# Side-chain replacements in a minibinder against a RES domain-containing protein

The target was a RES domain-containing protein.

Target sequence: MEFWRVLNWHPDASTPAENGHPLYIWPRQGTGRVDDPDREYTVLYVGDSAEGAAAEAFGRYPVWNSDILAPPPGTPPGTRKALVKYEGDPPILDLDDPEALQEWSLRPSNIVSRDRASTQQWARSMYETGDYAGLSWWSFYEPRWASFGLWDITGLTPVGDPEPLTMTHDAVQDAATLIRRVIS

Starting minibinder: SKYSEKYSKLPPDNLDILRAFAEESVEIGDEFGIQEGQQAVDNLLEENPDSEDYKKILEILEQ

Predicted complex (target, then binder):
């Protein structure tokens, strides 16, 4: 299975413990939709397409120009926003599956709820079964795209080098077209 | 751009714009924006460890 993410990539980050590595996960989580509220596990957020990953990274901006590609202030020189592809076959609980929702006594509105206490609670319960490496749900930007939250990435392998993003990169252009963003 | 410059330059090192970015990211549940804001504030706190303003922005992001 193929996964995609936009990250702030640094070529000198040589291990997953180093910020800017494709397998680095921000350690102080707790506010994301399926983050662990007790901070006992971390979550990697990925998509099922390059354009879906770009949309997750940039979709809040109504106008897309080169400023959206800037890494956060104070980030080490040489850091660039980049697209990374992963391969793996993690066991995923698909929350877009009506049978899964029925088994967990959830409705689609629970999955897309902005109530983080609720979404983090059912995600924690699913984690605690030990049966899954993560969850999937539909993207806010395009329901045909899948979003993933992975708490076990031991079977995930980065494929090739990360691709530095530009405003002309196909993933950026395709995402902007599909979600109707203006490129300037 | 005729669109809000607040959205075209985020996350910035300008305090008021960074606070607004953080508040909006949490309000709309933008996990990418939350992590970008956390990275920005963490870097800025490393340079200015006693900044109450940056600490408050971090609290917003880590509700």
């Amino acid at each position: 299975m193929e996964f995609w993410r936009v990250l702030n990539w640094h070529p000198d980050a040589s291990t997953p413990a180093e910020n800017g590595h494709p397998l680095y996960i921000w350690p102080r989580q707790g506010t994301g939709r399926v983050d662990d509220p007790d901070r006992e596990y971390t979550v990697l957020y990925v998509g099922d397409s390059a354009e879906g990953a770009a949309a997750e990274a940039f979709g809040r901006y109504p106008v897309w120009n080169s400023d959206i590609l800037a890494p956060p202030p104070g980030t080490p020189p040489g850091t660039r926003k980049a697209l990374v592809k992963y391969e793996g076959d993690p066991p995923i609980l698909d929350l877009d599956d009506p049978e899964a929702l029925q088994e967990w006594s959830l409705r689609p509105s629970n999955i897309v709820s902005r109530d983080r206490a609720s979404t983090q609670q059912w995600a924690r319960s699913m984690y605690e079964t030990g049966d899954y490496a993560g969850l999937s749900w539909w993207s806010f930007y395009e329901p045909r795209w899948a979003s993933f939250g992975l708490w076990d990435i031991t079977g995930l392998t980065p494929v090739g080098d990360p691709e530095p993003l530009t405003m002309t990169h196909d993933a950026v252009q395709d995402a902007a077209t599909l979600i109707r963003r203006v490129i300037s | 751009s005729k669109y809000s410059e607040k959205y075209s330059k985020l996350p910035p090192d300008n305090l008021d714009i960074l606070r607004a970015f953080a508040e909006e990211s949490v309000e709309i549940g933008d996990e990418f924006g939350i992590q970008e804001g956390q990275q920005a504030v963490d870097n800025l706190l490393e340079e200015n460890p006693d900044s109450e303003d940056y600490k408050k922005i971090l609290e917003i992001l880590e509700q």

Structures and effects alike were derived by computation, not by experiment.

## 1. Ser1Ile

The Ser1Ile candidate seemed, in prediction, to bind about as strongly as the starting design, which remained the template, the best design so far. Neither serine nor isoleucine made a steady target contact from the binder's N-terminus, so the added hydrophobic surface apparently had no partner.

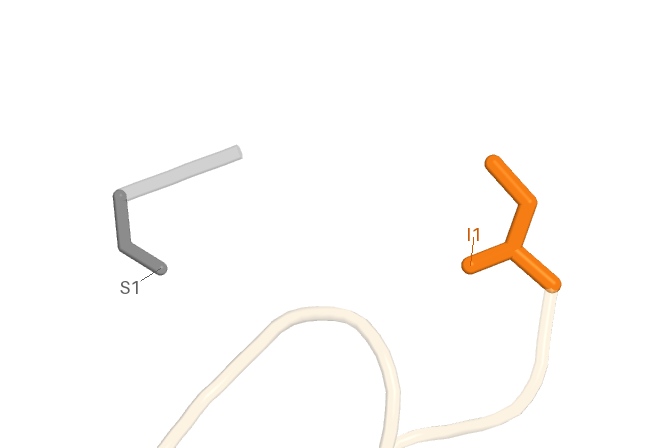
Ser1Ile, with the old binder laid onto the new pose, the old side chain gray and the new orange; target residues, blue elsewhere, are too distant to appear. Dashes in these pictures mark polar contacts in a single prediction; the discussion ignores those that don't recur across predictions.

## 2. Ile34Ser

For the Ile34Ser candidate, predicted binding deteriorated sharply. Ile34, in the binder's second helix, had rested against target Thr31, whereas the serine variant could not be placed reliably. A small polar side chain probably could not replace that branched hydrocarbon surface.

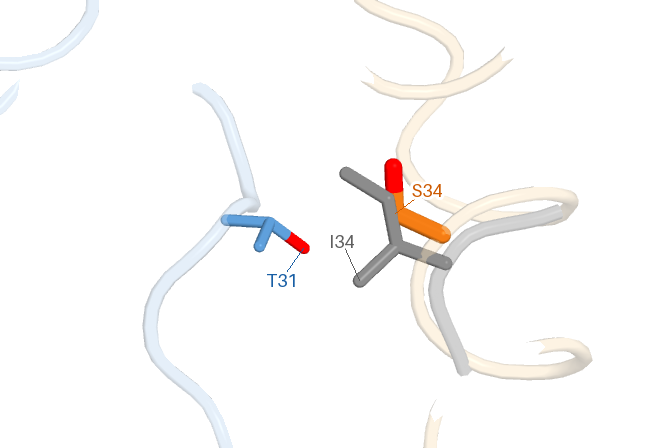
Ile34Ser beside target Thr31.

## 3. Gln39Met and Glu62Trp

In the modelled complex, Gln39Met with Glu62Trp was an affinity-reducing change. Gln39, in the second helix, had hydrogen-bonded to target Asn19 and touched Trp26 and Pro72. Binder Glu62, in the third, had formed salt bridges with target Arg28 and Arg39. No dependable pose emerged, and losing either the amide or the charge could have been responsible.

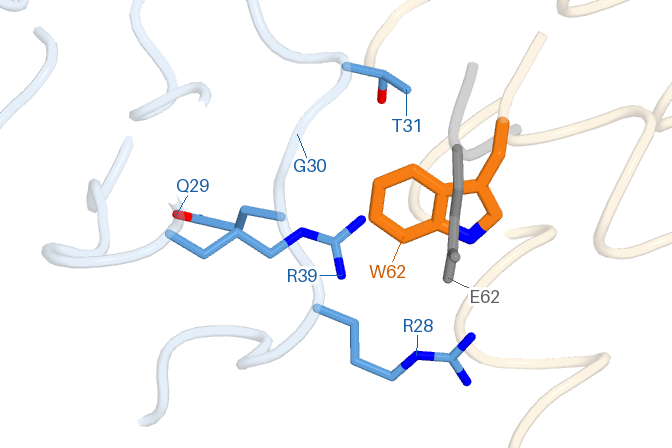
Glu62Trp near target Arg28, Thr31 and Arg39.

## 4. Asp30Glu and Ile34Arg

With Asp30Glu and Ile34Arg, computed binding came out far weaker than for the template, and the pose was uncertain. The first replacement lengthened a loop residue paired with target Arg60; the second put a long cation where isoleucine had met target Thr31. Disturbed packing at position 34 would fit the serine result too, but the two effects were not separated.

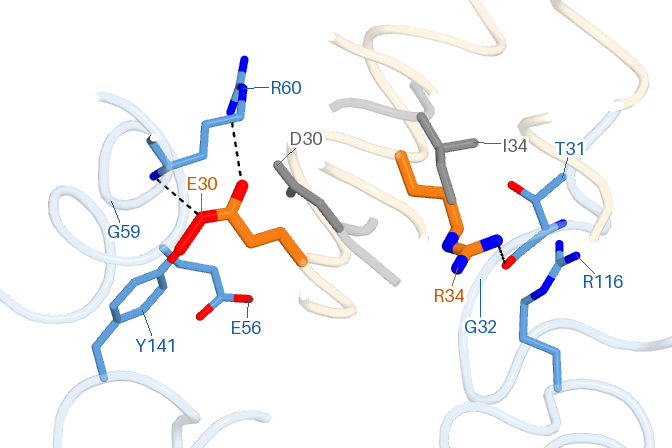
Asp30Glu and Ile34Arg with target Thr31, Arg60 and Arg116.

## 5. Gln63Lys

Gln63Lys was predicted to be neutral for binding relative to the template. Both side chains at the binder's C-terminus only grazed target Thr31, so the new charge presumably had little to act on.

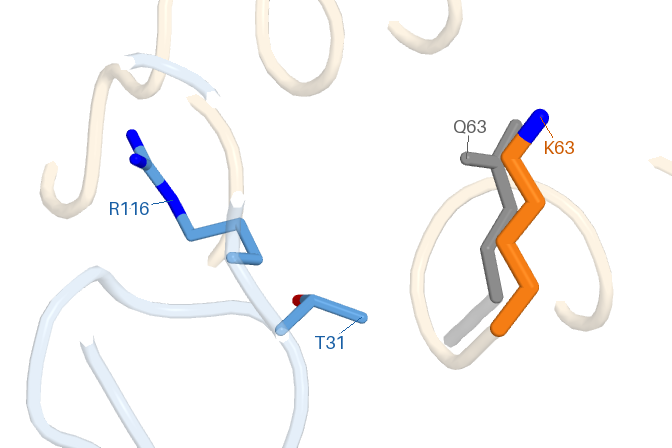
Gln63Lys near target Thr31 and Arg116.

## 6. Glu36Arg and Asp42Glu

The candidate carrying Glu36Arg and Asp42Glu seemed to bind far less strongly in the model. Within the second helix, Glu36 had paired with target Lys81, hydrogen-bonded to Asn8 and touched Pro72, while binder Asp42 had engaged target Trp26 and Arg28. Charge reversal beside the lysine was a plausible cause, although two replacements and no trustworthy pose left the question open.

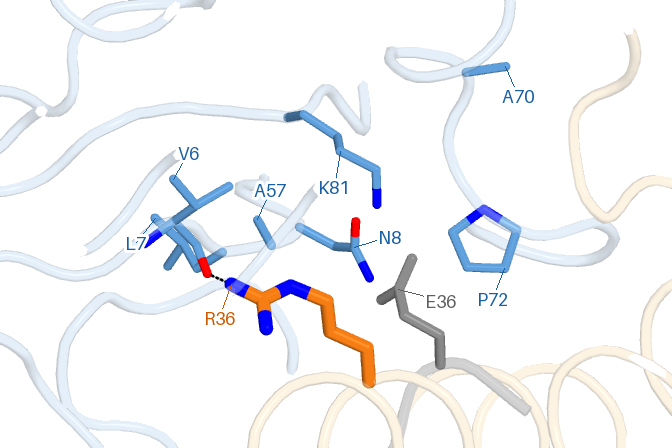
Glu36Arg among target Asn8, Pro72 and Lys81.

## 7. Phe32Ala

For the Phe32Ala candidate, binding was expected to deteriorate. Early in the second helix, the phenyl ring had nestled against target Val6, Ala57 and Lys81. Alanine merely brushed target Glu56 and Ala57, probably leaving a largely nonpolar patch uncovered. Binder Asp13 also lost contact with target Pro73.

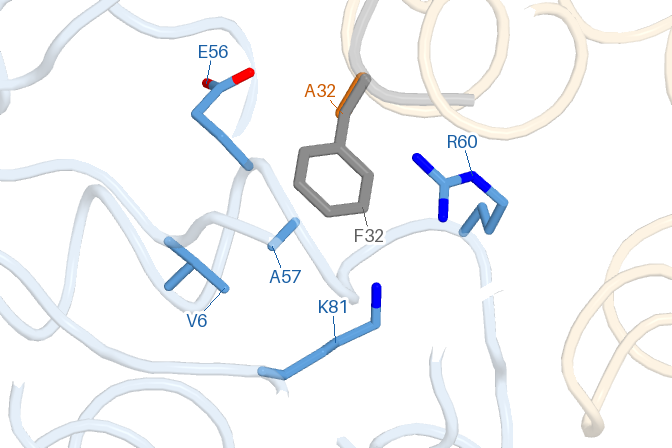
Phe32Ala with target Val6, Glu56, Ala57 and Lys81.

## 8. Asn43Tyr

For the binder in complex with the target, Asn43Tyr was a predicted affinity-enhancing change, and this candidate became the template. Asparagine, late in the second helix, had hydrogen-bonded to the backbone of target Pro73 and touched Gly74. Tyrosine instead bonded to the backbone of target Asn19 and lay against Asn19 and Pro76, plausibly helped by its reach and by the fit of aromatic rings against proline.

The pose also shifted. Binder Tyr3 gained contacts with target His10 and Pro76, and binder Tyr7 with target Gly74, while binder Leu10, Pro11 and Asp13 left target Tyr61, Pro72 and Pro73, respectively.

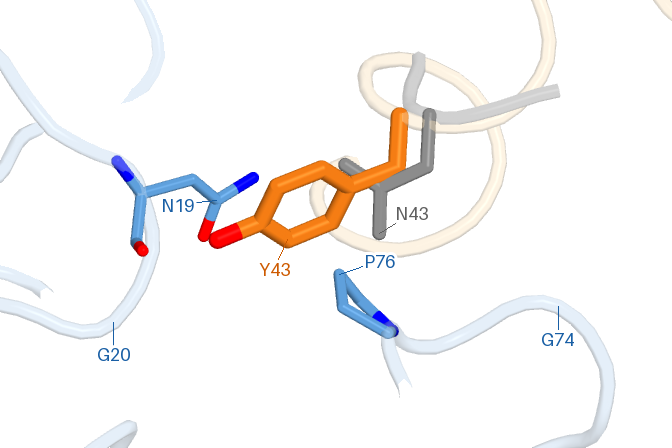
Asn43Tyr near target Asn19, Gly74 and Pro76, with the old binder laid onto the new pose.

## 9. Glu36Val

With Glu36Val, computed binding came out far weaker than for the new template, without a reliable pose. Valine could supply neither the salt bridge to target Lys81 nor the side-chain hydrogen bond to Asn8. This suggested that removing the carboxylate was costly even without the charge reversal of candidate 6.

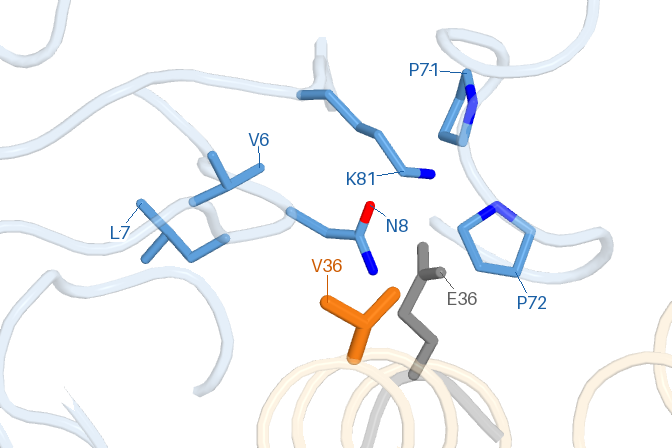
Glu36Val among target Asn8, Pro72 and Lys81.

## 10. Phe32Ser

Phe32Ser was predicted to be detrimental to binding. Serine exchanged the ring's packing for a hydrogen bond to target Arg60. The binder shifted, gaining contacts with target Tyr45, Arg114 and Arg116 while its own Tyr3 and Leu10 lost theirs with target His10, Pro76 and Gly74. As with alanine, the missing nonpolar bulk seemed to matter most.

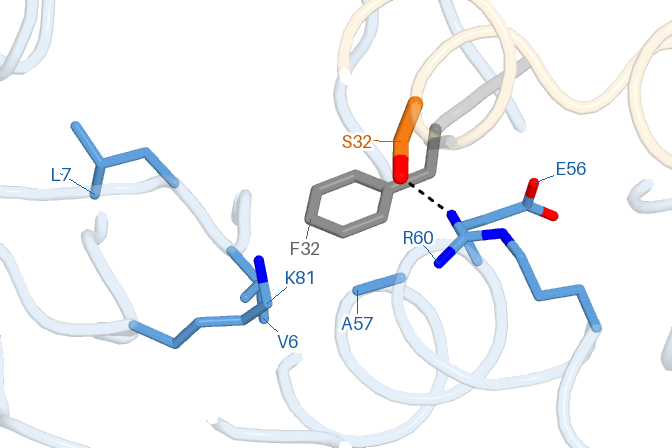
Phe32Ser with target Val6, Ala57, Arg60 and Lys81.

## 11. Tyr3Phe

The Tyr3Phe candidate appeared in the model to bind about as strongly as the template, which was retained. Either ring in the binder's N-terminal loop lay against target His10 and Pro76, suggesting that the hydroxyl was dispensable. Binder Tyr7 lost its contacts with target Gly74 and Thr75 at no evident cost.

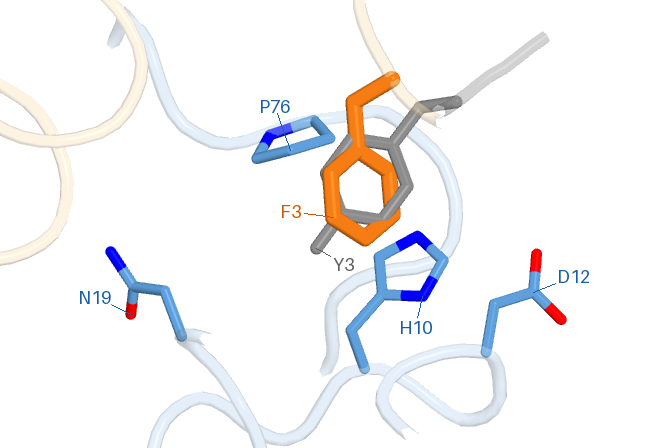
Tyr3Phe beside target His10 and Pro76.

## 12. Asp42Glu

For Asp42Glu alone, predicted binding deteriorated greatly. In the template, aspartate had hydrogen-bonded to target Tyr24 and rested on Trp26. Glutamate instead formed a salt bridge with target Arg28, and the pose moved, drawing binder Tyr7 and Leu10 away from target Gly74. Despite conserved charge and new contacts elsewhere, one extra methylene apparently spoiled the fit, as it may have done in candidate 6.

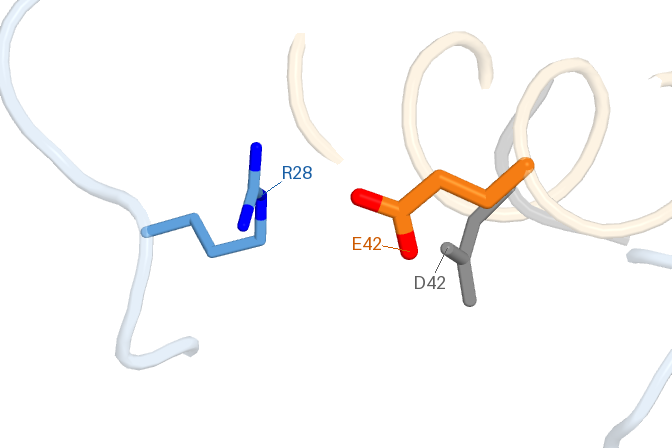
Asp42Glu beside target Arg28, with the old binder laid onto the new pose.

## 13. Glu24Thr

In the modelled complex, Glu24Thr was an affinity-reducing change. Glutamate had reached from the first helix to form a salt bridge with target Arg60; the shorter, uncharged threonine found no steady partner. Binder Ser25 also lost its hydrogen bond to that arginine, suggesting that the neighbours held it jointly, and binder Tyr7 released target Gly74 and Thr75.

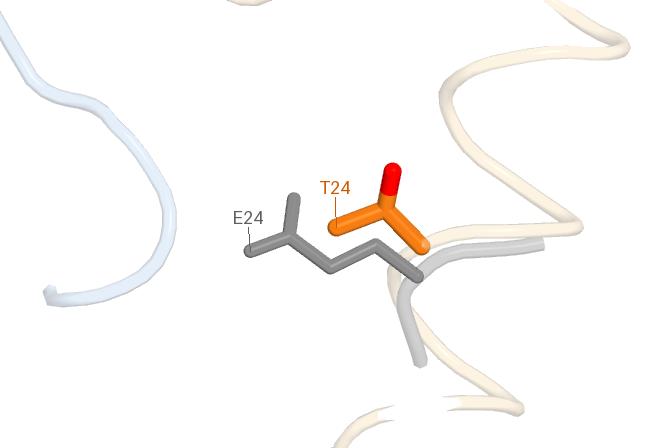
Glu24Thr, with the old binder laid onto the new pose and no target residue near enough to draw.

## 14. Leu18Asp

With Leu18Asp, computed binding came out far weaker than for the template, and the binder's placement was uncertain. Leucine, in the first helix, had only skimmed target Pro72 and Pro73, so direct contacts did not explain the loss. A charge here may have disturbed the binder's own packing or helix.

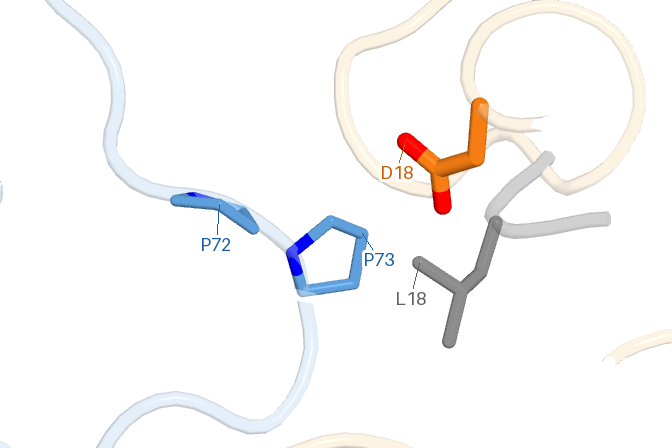
Leu18Asp near target Pro72 and Pro73.

## 15. Asn14Asp

Asn14Asp was predicted to be beneficial for binding and joined Tyr43 in the template. This first-helix residue lay against target Pro73 both before and after. An electrostatic or helix-stabilizing effect was conceivable, but the contacts offered no explanation.

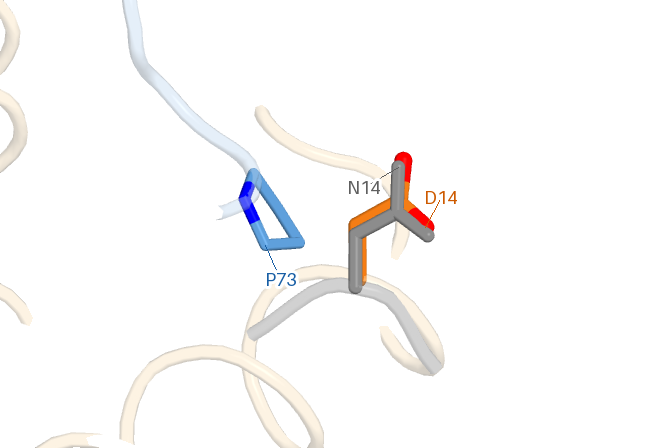
Asn14Asp beside target Pro73.

## 16. Gln38Gly and Glu47Lys

The candidate combining Gln38Gly and Glu47Lys seemed, by computation, to bind more strongly, and both second-helix replacements entered the template. Gln38 had leaned on target Trp26, whereas glycine hydrogen-bonded to it through the binder's backbone. Position 47 made no steady contact in either form.

Binder Gly29, Glu31 and Ile34 gained contacts with target Arg116, Tyr45 and Trp26, respectively, while binder Asp30, Gln39 and Asp42 gave up some of theirs. Removing a side chain may have let the helix approach the tryptophan, but neither replacement was tested alone.

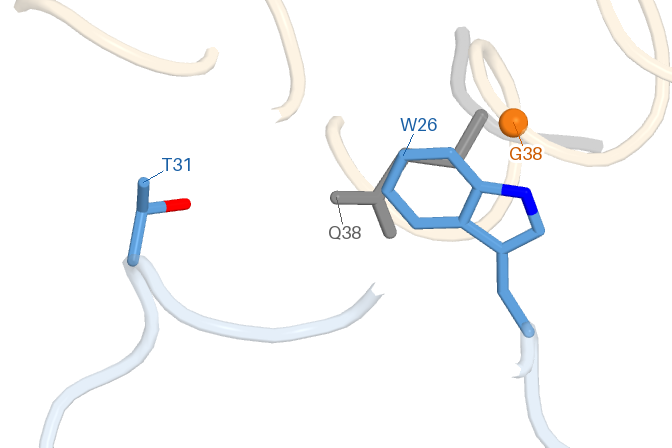
Gln38Gly with target Trp26 and Thr31.

## 17. Tyr3Phe and Tyr43Phe

For the candidate with Tyr3Phe and Tyr43Phe, predicted binding persisted essentially unchanged, and the template kept both tyrosines. Phe43 preserved the packing against target Pro76 and Pro77, suggesting that the ring mattered more than its hydroxyl. Binder residue 3 exchanged target His10, Asn19 and Pro76 for Pro77, and binder Asp42 lost its salt bridge to target Arg28, with no clear net penalty.

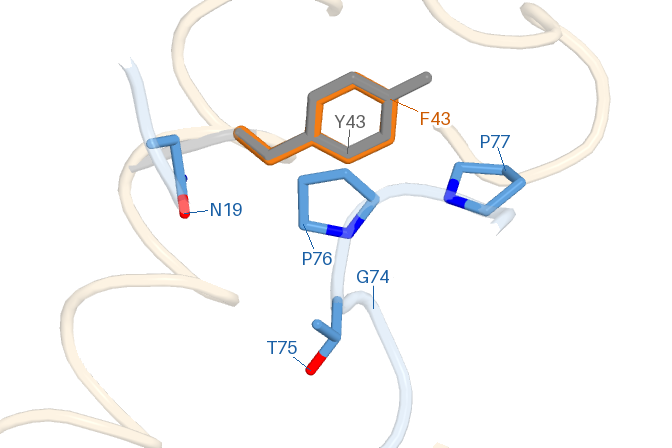
Tyr43Phe near target Asn19, Pro76 and Pro77.

## What the predictions favored

The best design carried Asn14Asp, Gln38Gly, Asn43Tyr and Glu47Lys. Its complex was modelled with confidence, and it was predicted to bind far better than the starting design.

Final minibinder: SKYSEKYSKLPPDDLDILRAFAEESVEIGDEFGIQEGGQAVDYLLEKNPDSEDYKKILEILEQ

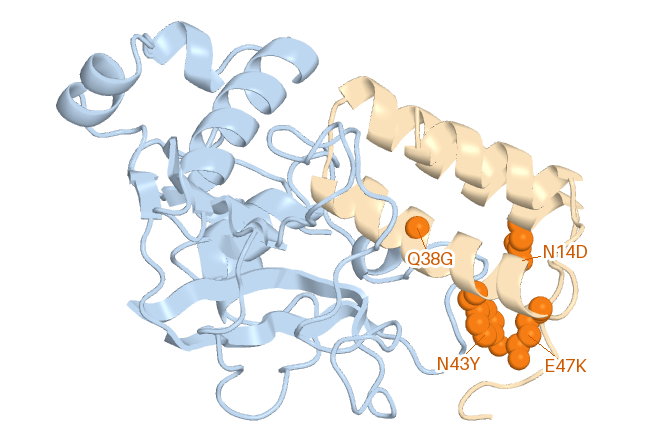
The final complex, with the target pale blue, the binder pale orange and the side chains that differ from the start as orange spheres.

The predictions favored an interface carried largely by the binder's second helix. Its packing called for a bulky nonpolar residue at 32 against target Val6 and Ala57, isoleucine at 34 against target Trp26 and Thr31, and an aromatic ring at 43 against target Pro76 and Pro77.

They also favored well-placed acids: binder Glu24 facing target Arg60, binder Glu36 facing target Asn8 and Lys81, and the binder's short Asp42 beside target Trp26. Elsewhere in the binder, Leu18 and Asp14 were preferred for reasons the contacts did not reveal, and Gly38 and Lys47 were supported only as a pair. Asp30, Gln39 and Glu62 made polar contacts but were never replaced singly.

The chain ends and the hydroxyls at binder positions 3 and 43 tolerated the changes tried. The replacements to avoid were those that shrank the hydrophobic anchors, removed the carboxylates at 24 or 36, put an acid at 18, or lengthened the one at 42.